The surface covered here is a shallow, mixed patch on the DUF6894 domain-containing protein from Caulobacter. The sequence used may be one domain of that protein. The binder is a small helical protein of 75 residues. All structures and all effects on binding described below are computed estimates, not measurements, and only experiments could confirm them.

Target sequence: MPRFHFEAQGSERFPDPEGVELRNLTAARREAARLAAALVRDYPEVFAEPRSWRMCILDDDGNTLEAQPFDALDLKPNANDD

Starting binder sequence: SIEEKVENIVKLLKEGKPKEAKYSLSITLYRYKKSGEKDKAIELLKELIEALKDIDSENAKNMYKDAKEKLKELQ

The two are predicted to dock like this:
Amino acid sequence: MPRFHFEAQGSERFPDPEGVELRNLTAARREAARLAAALVRDYPEVFAEPRSWRMCILDDDGNTLEAQPFDALDLKPNANDD
Amino acid sequence: SIEEKVENIVKLLKEGKPKEAKYSLSITLYRYKKSGEKDKAIELLKELIEALKDIDSENAKNMYKDAKEKLKELQ
């Protein structure tokens, strides 16, 4: 399985040296959204402006595959009717 | 390992990088919980609390309180 690394980038860059093995990029996009939600929940004082932070998905060679602002990720998986 | 993760978090705090230390803690806890390894999340927090209790810096004191609260939530 390919390995993906999830780096948060904003006023600083927070690396993910270990990464995680996921089946494909579609799974990595879901992981990025879930991790961003967890970060905002755990440390709202760090990630108080989600539009100022991007979640970057990197491959094992360090190439950036995708980067999306935290507010562009689906942080409300249980939102029924907006 | 858990010991290596604790050592890295403490190193980041001593280098004046408390936000990166919080990121590292949060992503590690997220992964343990997602993989069904709640016991490892608890062990990580206990080891981190022990490592931080004798460090006299504001960043270490802040994460010490944070880790105790997170441990309480898991137990």
């Amino acid at each position: 399985m390919p390995r993906f690394h999830f780096e948060a980038q904003g006023s600083e860059r927070f690396p993910d040296p270990e990464g995680v093995e996921l089946r494909n990029l579609t799974a990595a996009r879901r992981e990025a959204a879930r991790l961003a939600a967890a970060l905002v929940r755990d440390y709202p004082e760090v990630f108080a402006e989600p539009r100022s932070w991007r979640m970057c998905i990197l491959d094992d060679d360090g190439n950036t595959l995708e980067a999306q602002p935290f507010d562009a990720l689906d942080l409300k998986p249980n939102a029924n009717d907006d | 390992s858990i010991e290596e993760k604790v050592e890295n978090i403490v190193k980041l705090l001593k280098e004046g990088k408390p936000k990166e230390a919080k990121y590292s803690l949060s992503i590690t806890l997220y992964r343990y919980k997602k993989s069904g390894e709640k016991d490892k999340a608890i062990e990580l927090l206990k080891e981190l609390i022990e490592a931080l209790k004798d460090i006299d810096s504001e960043n270490a004191k802040n994460m010490y309180k944070d880790a105790k609260e997170k441990l309480k939530e898991l137990q």

The target offers three kinds of ground. One of its helices presents Glu31, Arg34, Leu35, Leu39 and Asp42. A strand beside it contributes Phe6 and Ala8. Loops supply the rest: Phe14, Asp16, Glu18, Gly19 and Val20 on one stretch, and Tyr43, Glu45 and Val46 on another. Greasy and aromatic residues are therefore interspersed with acids, and a binder has to satisfy both.

In the starting model, helix 2 of the binder does most of this work. Its Tyr23 lies against target residues Ala8, Phe14 and Leu39 and hydrogen-bonds to the backbone of Phe6. Its Ile27 sits on Asp16 and Leu35. Around them, binder residues Lys22, Arg31 and Lys34 form salt bridges with target residues Glu45, Asp16 and Glu31. Helix 1 adds a salt bridge from Lys5 to Glu18, and helix 4 adds Asp66, which meets Tyr43.

Each step below makes one change to the best design so far, which at the outset is the starting binder. It is worth pausing at each heading to guess the result.

## Step 1: Arg31Met

In silico, Arg31Met should lower affinity for the target, and by a large margin, so the starting binder remains the best design so far. Position 31 is on helix 2 of the binder. There the arginine forms a salt bridge with the target's Asp16 and lies against Gly19 and Val20. Methionine keeps the contact with Val20 and adds one with Phe6, but it has no charge to offer Asp16. Elsewhere, the binder's Ser26 loses its contacts with Asp42 and Tyr43. The likeliest reason for the decline is the missing positive charge opposite an acid.

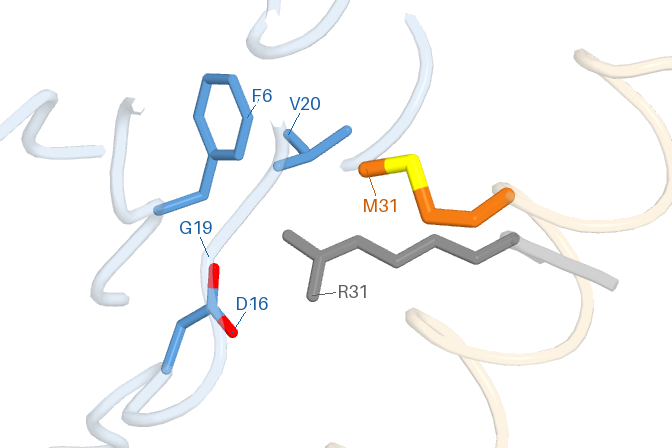
Close-up of Arg31Met beside target residues Phe6, Asp16, Gly19 and Val20, with the old side chain in gray, the new one in orange and the target's residues in blue. Each close-up shows one of several predicted models, with close polar atoms joined by dashes; only those that persist from model to model count as bonds in the text.

## Step 2: Tyr30His

Taken on its own, Tyr30His is predicted to be binding-neutral, and the best design so far is unchanged. Tyr30 is a helix 2 residue that hydrogen-bonds to the target's Glu31 and lies against Glu31, Arg34 and Leu35. Histidine is smaller, yet in the model it still hydrogen-bonds to Glu31 and still rests on Arg34 and Leu35. Both side chains are aromatic rings with a polar group, which probably explains why one can stand in for the other here.

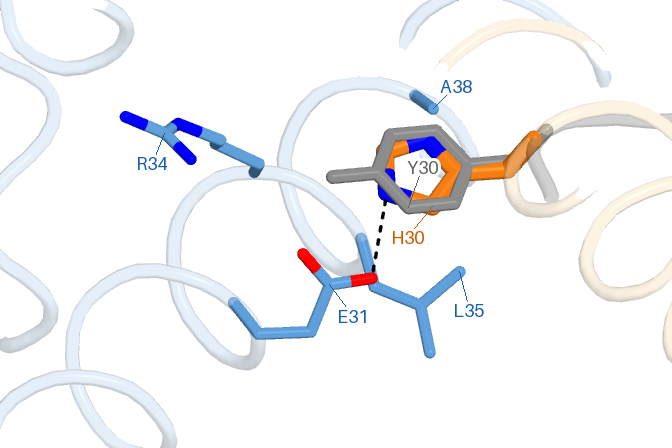
Close-up of Tyr30His beside target residues Glu31, Arg34, Leu35 and Ala38.

## Step 3: Lys22Asn

Entry note: the Lys22Asn variant of this binder is predicted to bind the target far less tightly than the best design so far, which stays in place. Lys22, on helix 2, does two things at the start: it lies against the target's Tyr43 and forms a salt bridge with Glu45. Asparagine retains the contact with Tyr43 but not the salt bridge, because it is shorter and uncharged. Two neighboring contacts also go: the hydrogen bond from Ser26 to Asp42, and the packing of Asp66 on Tyr43. Loss of the charge pairing with Glu45 is a plausible main cause.

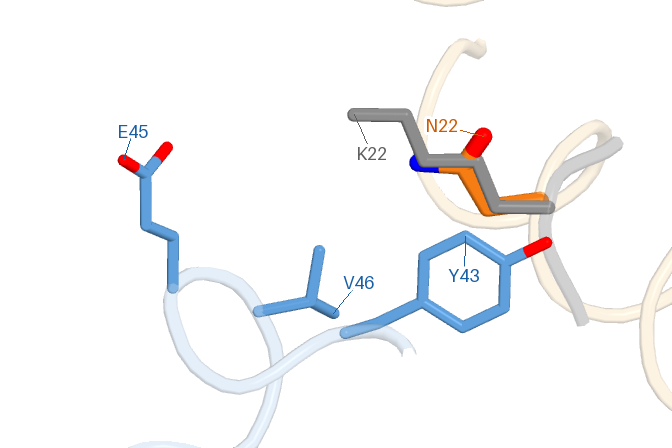
Close-up of Lys22Asn beside target residues Tyr43, Glu45 and Val46.

## Step 4: Lys22Glu

In silico, Lys22Glu should lower affinity for the target, again by a large margin, and the best design so far does not change. This change replaces a positive charge with a negative one at the same helix 2 position. The salt bridge to the target's Glu45 disappears, and the new glutamate makes only slight contact with Tyr43 and Val46. Some contacts are gained, including a hydrogen bond from the binder's Lys70 to Tyr43, while Ser26, Tyr30 and Asp66 each lose one. An acid placed near the target's own acid would be expected to meet repulsion, not attraction.

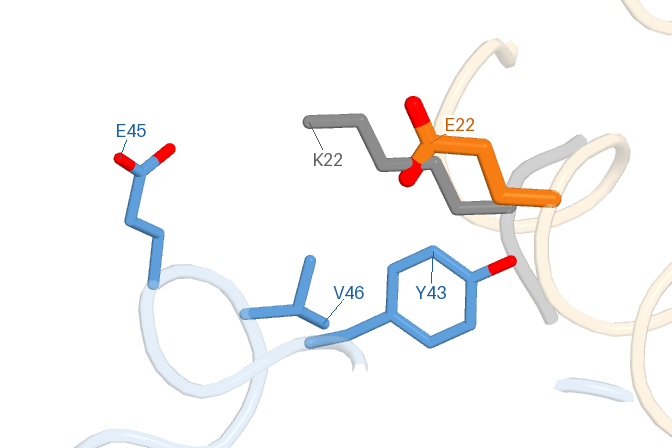
Close-up of Lys22Glu beside target residues Tyr43, Glu45 and Val46.

## Step 5: Lys22Leu

Taken on its own, Lys22Leu is predicted to disfavor binding, plainly though not as severely as the other two changes at this position. The best design so far is kept. Leucine still lies against the target's Tyr43, as lysine did, but it cannot pair with Glu45. The binder's Ser26 also loses its contacts with Asp42 and Tyr43. Asparagine, glutamate and leucine differ greatly in character, yet all three give up the salt bridge and all three are predicted to do worse. That consistency suggests that the positive charge matters here.

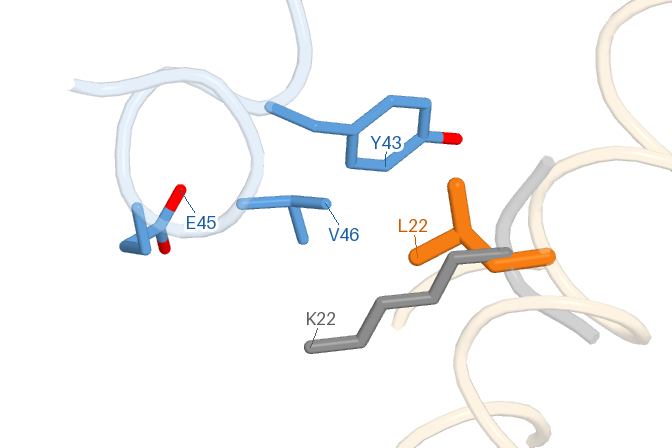
Close-up of Lys22Leu beside target residues Tyr43, Glu45 and Val46.

## Step 6: Lys19Tyr

Entry note: the Lys19Tyr variant of this binder is predicted to bind the target less tightly than the best design so far, which is retained. Lys19 sits near the start of helix 2, where it lies against the target's Phe14 and Val46. Tyrosine touches the same two residues. The only listed loss is at a distance, where the binder's Ser26 no longer hydrogen-bonds to Asp42. The contacts at position 19 itself therefore do not explain the decline.

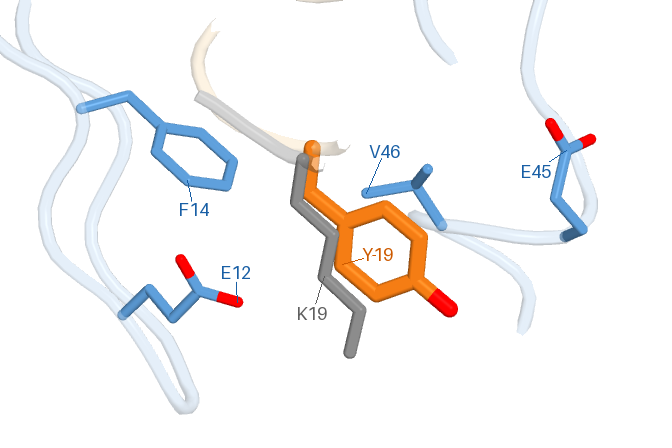
Close-up of Lys19Tyr beside target residues Glu12, Phe14, Glu45 and Val46.

## Step 7: Leu25Phe

In silico, Leu25Phe should lower affinity for the target by a large margin, and the best design so far carries on as before. Leu25 is on helix 2 but at the edge of the interface, with only a glancing contact with the target's Tyr43. Phenylalanine has the same slight contact. The differences lie around it: Ser26 loses its hydrogen bond to Asp42, Tyr30 its packing on Leu35, and Asp66 its packing on Tyr43. A bulkier ring may be disturbing its neighbors, although the contacts alone cannot prove it.

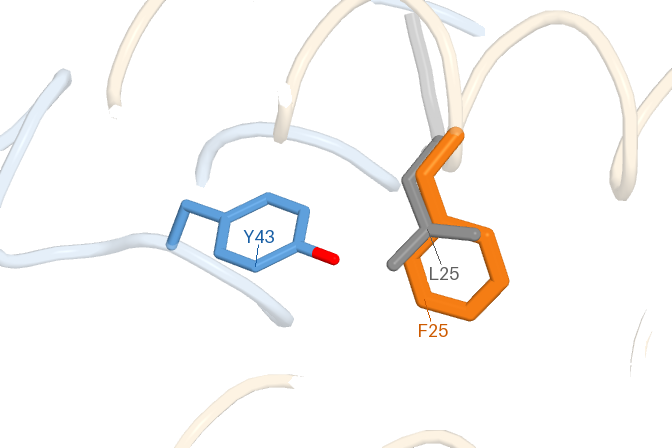
Close-up of Leu25Phe beside target residue Tyr43.

## Step 8: Arg31Asn

Taken on its own, Arg31Asn is predicted to disfavor binding, a plain loss, so the best design so far stands. This returns to the helix 2 position where arginine pairs with the target's Asp16. Asparagine is polar but carries no charge, and it is shorter. It keeps a contact with Val20 and loses both the salt bridge and the contact with Gly19. Ser26 also loses its contacts with Asp42 and Tyr43. As with methionine, the absent charge is the simplest explanation; polarity alone does not seem to replace it.

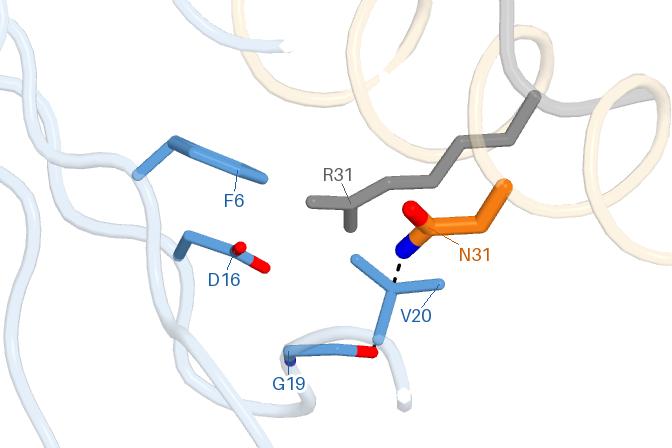
Close-up of Arg31Asn beside target residues Phe6, Asp16, Gly19 and Val20.

## Step 9: Glu20Asn

Entry note: the Glu20Asn variant of this binder is predicted to bind the target about as tightly as the best design so far, which is not replaced. Glu20, on helix 2, lies against the target's Phe14, and asparagine does the same. The glutamate's charge is not paired with any target residue in the starting model, so giving it up probably costs little.

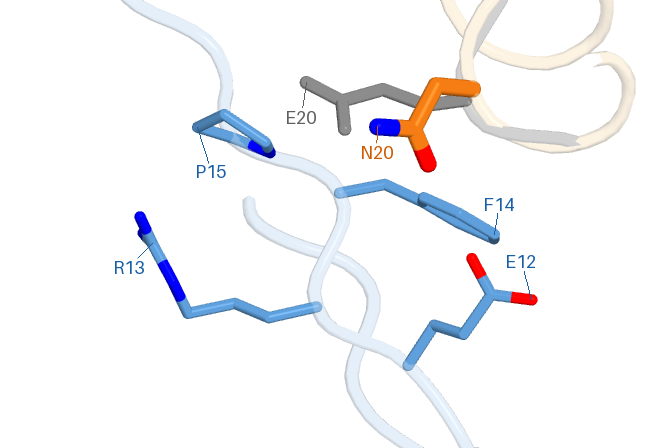
Close-up of Glu20Asn beside target residues Glu12, Arg13, Phe14 and Pro15.

## Step 10: Arg31Gly

In silico, Arg31Gly should lower affinity for the target, a plain decline, and the best design so far remains as it was. Glycine has no side chain, so everything the arginine did on helix 2 is gone: the salt bridge with the target's Asp16 and the packing on Gly19 and Val20. The model also brings the binder's Glu20 near the target's Glu12, a pairing of like charges, and Ser26 loses its contacts with Asp42 and Tyr43. Methionine, asparagine and glycine all lack the charge, and all are predicted to be worse. Why methionine, which touches the most of the three, has the largest predicted loss is not clear from the contacts.

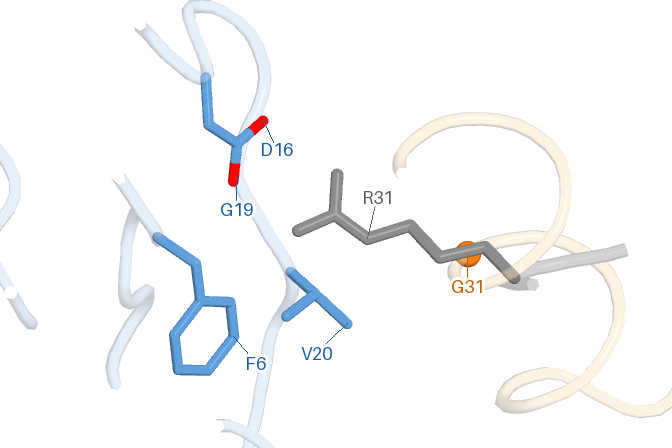
Close-up of Arg31Gly beside target residues Phe6, Asp16, Gly19 and Val20.

## Step 11: Lys70His

Taken on its own, Lys70His is predicted to disfavor binding, plainly, and the best design so far is kept. Position 70 is on helix 4, at the rim of the interface, where lysine only grazes the target's Asp42 and Tyr43. Histidine settles more firmly against Asp42 but no longer reaches Tyr43. One contact strengthens as another fades, so the contacts give no clear reason for the decline.

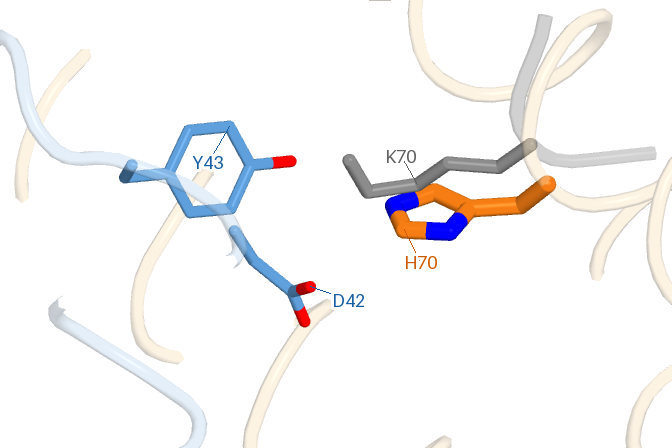
Close-up of Lys70His beside target residues Asp42 and Tyr43.

## Step 12: Lys70Phe

Entry note: the Lys70Phe variant of this binder is predicted to bind the target more tightly than the best design so far, a plain gain. It is carried forward as the new best design. At this helix 4 position, phenylalanine lies against both Asp42 and Tyr43 of the target, where lysine only grazed them. The binder's Ser26 also gains packing on Asp42. A large, greasy ring beside the target's aromatic Tyr43 is a reasonable source of the gain. Histidine is a ring too, but in its model it did not reach Tyr43.

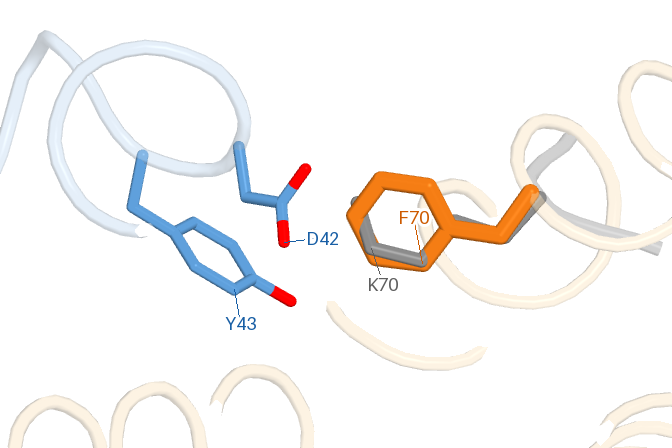
Close-up of Lys70Phe beside target residues Asp42 and Tyr43.

## Step 13: Asp66His

In silico, Asp66His should lower affinity for the target, plainly, so the design with Phe70 remains the best so far. Asp66 is on helix 4, one turn before Phe70, and it both hydrogen-bonds to the target's Tyr43 and lies against it. Histidine keeps the packing but loses the hydrogen bond. The loss of that polar contact probably accounts for at least part of the decline.

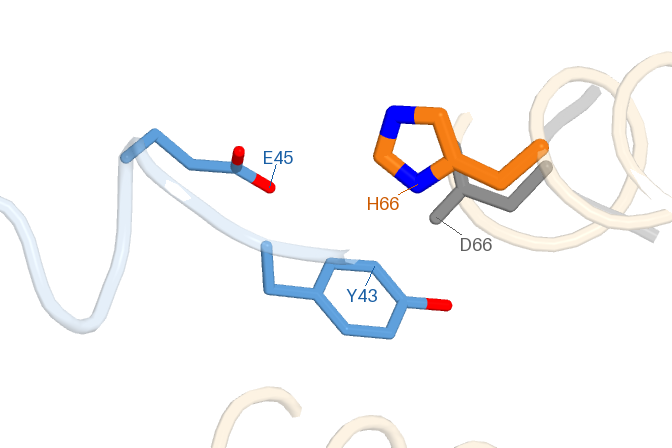
Close-up of Asp66His beside target residues Tyr43 and Glu45.

## Step 14: Tyr23Lys

Taken on its own, Tyr23Lys is predicted to disfavor binding, and strongly, so the best design so far is unchanged. Tyr23 is in the middle of helix 2. It lies against the target's Ala8, Phe14 and Leu39, and its side chain hydrogen-bonds to the backbone of Phe6. With lysine there, the modelling does not settle on a reliable placement of the binder, so no new contacts can be read. The likely reason is that a flexible, charged chain is a poor substitute for an aromatic ring on such a greasy surface.

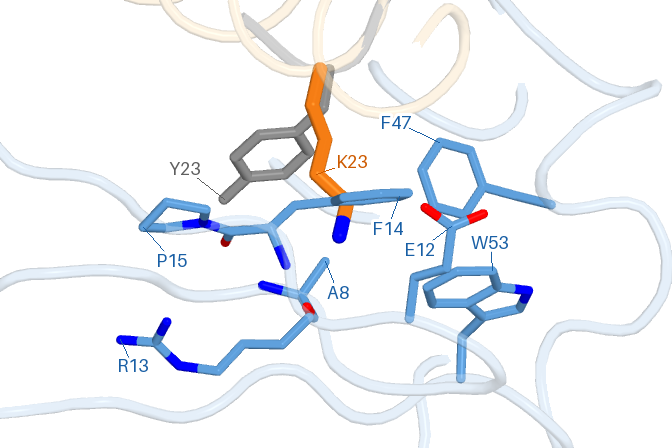
Close-up of Tyr23Lys, with the variant laid onto the earlier design's pose, beside target residues Ala8, Glu12, Arg13, Phe14, Pro15, Phe47 and Trp53.

## Step 15: Ser26Gly

Entry note: the Ser26Gly variant of this binder is predicted to bind the target more tightly than the best design so far, again a plain gain. It becomes the new best design, with Phe70 still in place. Ser26, on helix 2, hydrogen-bonds to the target's Asp42 and lies against Asp42 and Tyr43. Glycine gives all that up and only grazes Leu39 and Tyr43. In exchange, the binder's Lys22 gains packing on Val46 and Tyr23 gains packing on Phe47, while Glu73 comes near Asp42, a pairing of like charges. Removing a small side chain may let its larger neighbors settle better. The lost hydrogen bond, which also vanished in several weaker variants, was evidently not essential in these models.

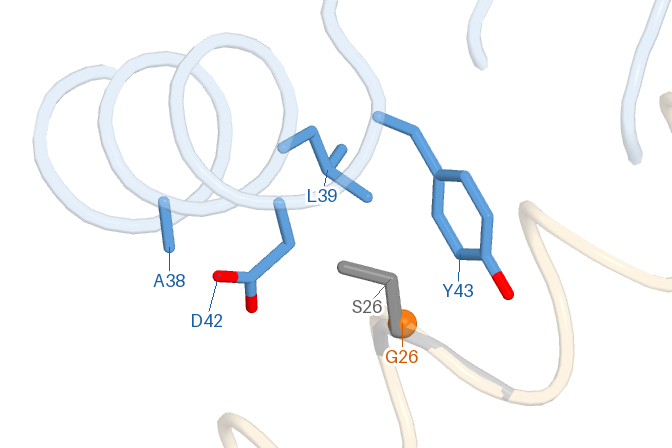
Close-up of Ser26Gly beside target residues Ala38, Leu39, Asp42 and Tyr43.

## Step 16: Lys38Arg

In silico, Lys38Arg should not alter affinity for the target, and the best design so far stays the same. Lys38 is on helix 3 and has no steady contact with the target. Arginine has none either, and it carries the same positive charge. A like-for-like change away from the interface would be expected to matter little.

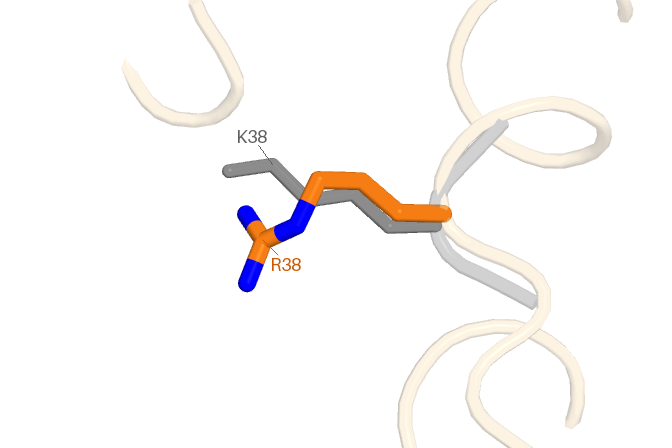
Close-up of Lys38Arg, with no target residue close enough to be drawn.

## Step 17: Met63Val

Taken on its own, Met63Val is predicted to be binding-neutral, and the best design so far holds its place. Met63, on helix 4, only grazes the target's Tyr43. Valine is smaller and makes no steady contact. Since so little contact was there to lose, the flat result is unsurprising.

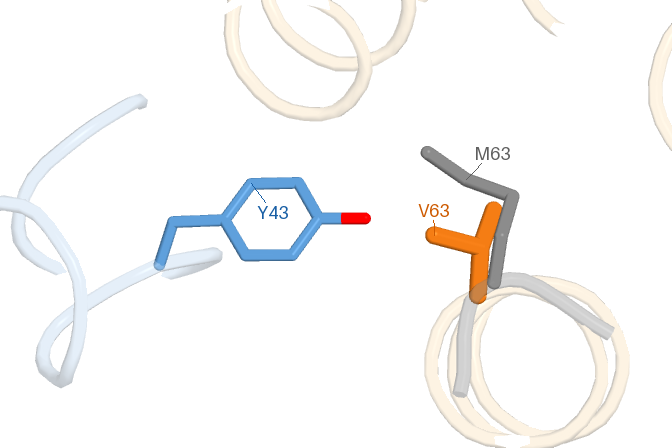
Close-up of Met63Val beside target residue Tyr43.

## Step 18: Lys34Leu

Entry note: the Lys34Leu variant of this binder is predicted to bind the target less tightly than the best design so far, a plain loss, and it is not carried forward. Lys34, toward the end of helix 2, forms a salt bridge with the target's Glu31 but also sits near the target's Arg34, a like charge. Leucine removes both the attraction and the repulsion, and only grazes the two residues. The decline suggests that the pairing with Glu31 is worth more than relief from Arg34.

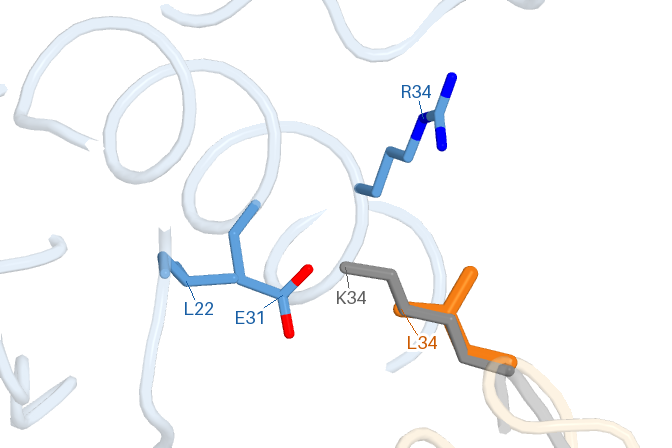
Close-up of Lys34Leu beside target residues Leu22, Glu31 and Arg34.

## Step 19: Asp66Phe

In silico, Asp66Phe should lower affinity for the target, plainly, and the best design so far is retained. Asp66, on helix 4, both hydrogen-bonds to the target's Tyr43 and lies against it. Phenylalanine does neither, and packs on Glu45 instead. The backbone of the binder's Gly26 gains a hydrogen bond to Tyr43, and Glu73 is no longer close to Asp42, yet neither shift rescues the prediction. A greasy ring resting on a charged residue is probably a poor trade for a polar contact with Tyr43.

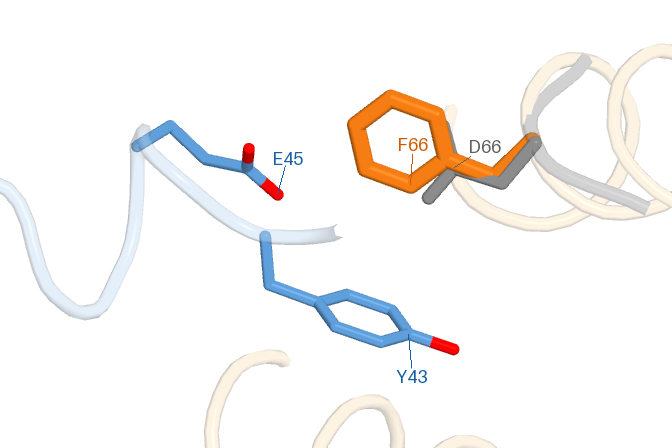
Close-up of Asp66Phe beside target residues Tyr43 and Glu45.

## The best design overall

The best design overall is the starting binder with Lys70Phe + Ser26Gly. It is predicted to bind far better than the starting binder.

Final binder sequence: SIEEKVENIVKLLKEGKPKEAKYSLGITLYRYKKSGEKDKAIELLKELIEALKDIDSENAKNMYKDAKEFLKELQ

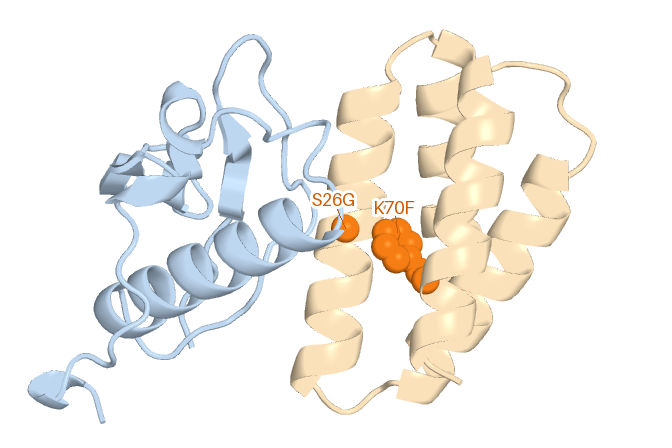
The whole final complex, with the target in pale blue, the binder in pale orange, and the side chains that differ from the start shown as orange spheres.

## What this target wants from a binder

The predictions favor a binder whose second helix carries the interface, with an aromatic residue at its center. Tyr23 fills that role against the target's Phe6, Ala8, Phe14 and Leu39, and lysine there is predicted to be very costly. Ile27 sits beside it on Asp16 and Leu35, but no change was tried at that position, so its importance is only suggested.

Around that center, the predictions favor positive charges facing the target's acids: position 22 opposite Glu45, position 31 opposite Asp16 and position 34 opposite Glu31. Every replacement tried at these positions lost its salt bridge and was predicted to be worse, whether it was greasy, polar, acidic or absent. Lys5, opposite Glu18, fits the same pattern but was not tested.

Around the target's Tyr43, needs change over short distances. Position 70 favors a large aromatic side chain, phenylalanine over lysine or histidine. Position 66, one turn away, favors aspartate, which hydrogen-bonds to Tyr43; both histidine and phenylalanine lost that bond. Position 26 favors glycine over serine, at least with Phe70 already present, a reminder that a visible hydrogen bond is not always worth keeping.

Some positions are more forgiving. Position 30 accepts tyrosine or histidine, and position 20 accepts glutamate or asparagine. Positions 38 and 63, which have little or no contact with the target, tolerated the single change tried at each. Position 19 is less forgiving, since tyrosine was predicted to be worse than lysine for reasons the contacts do not show. The same doubt applies to the extra bulk of phenylalanine at position 25.

The predictions therefore advise against removing positive charges that face the target's acids, placing an acid near Glu45, or replacing the central tyrosine with a charged chain. Near Tyr43, the greasy ring belongs at position 70 and not at position 66.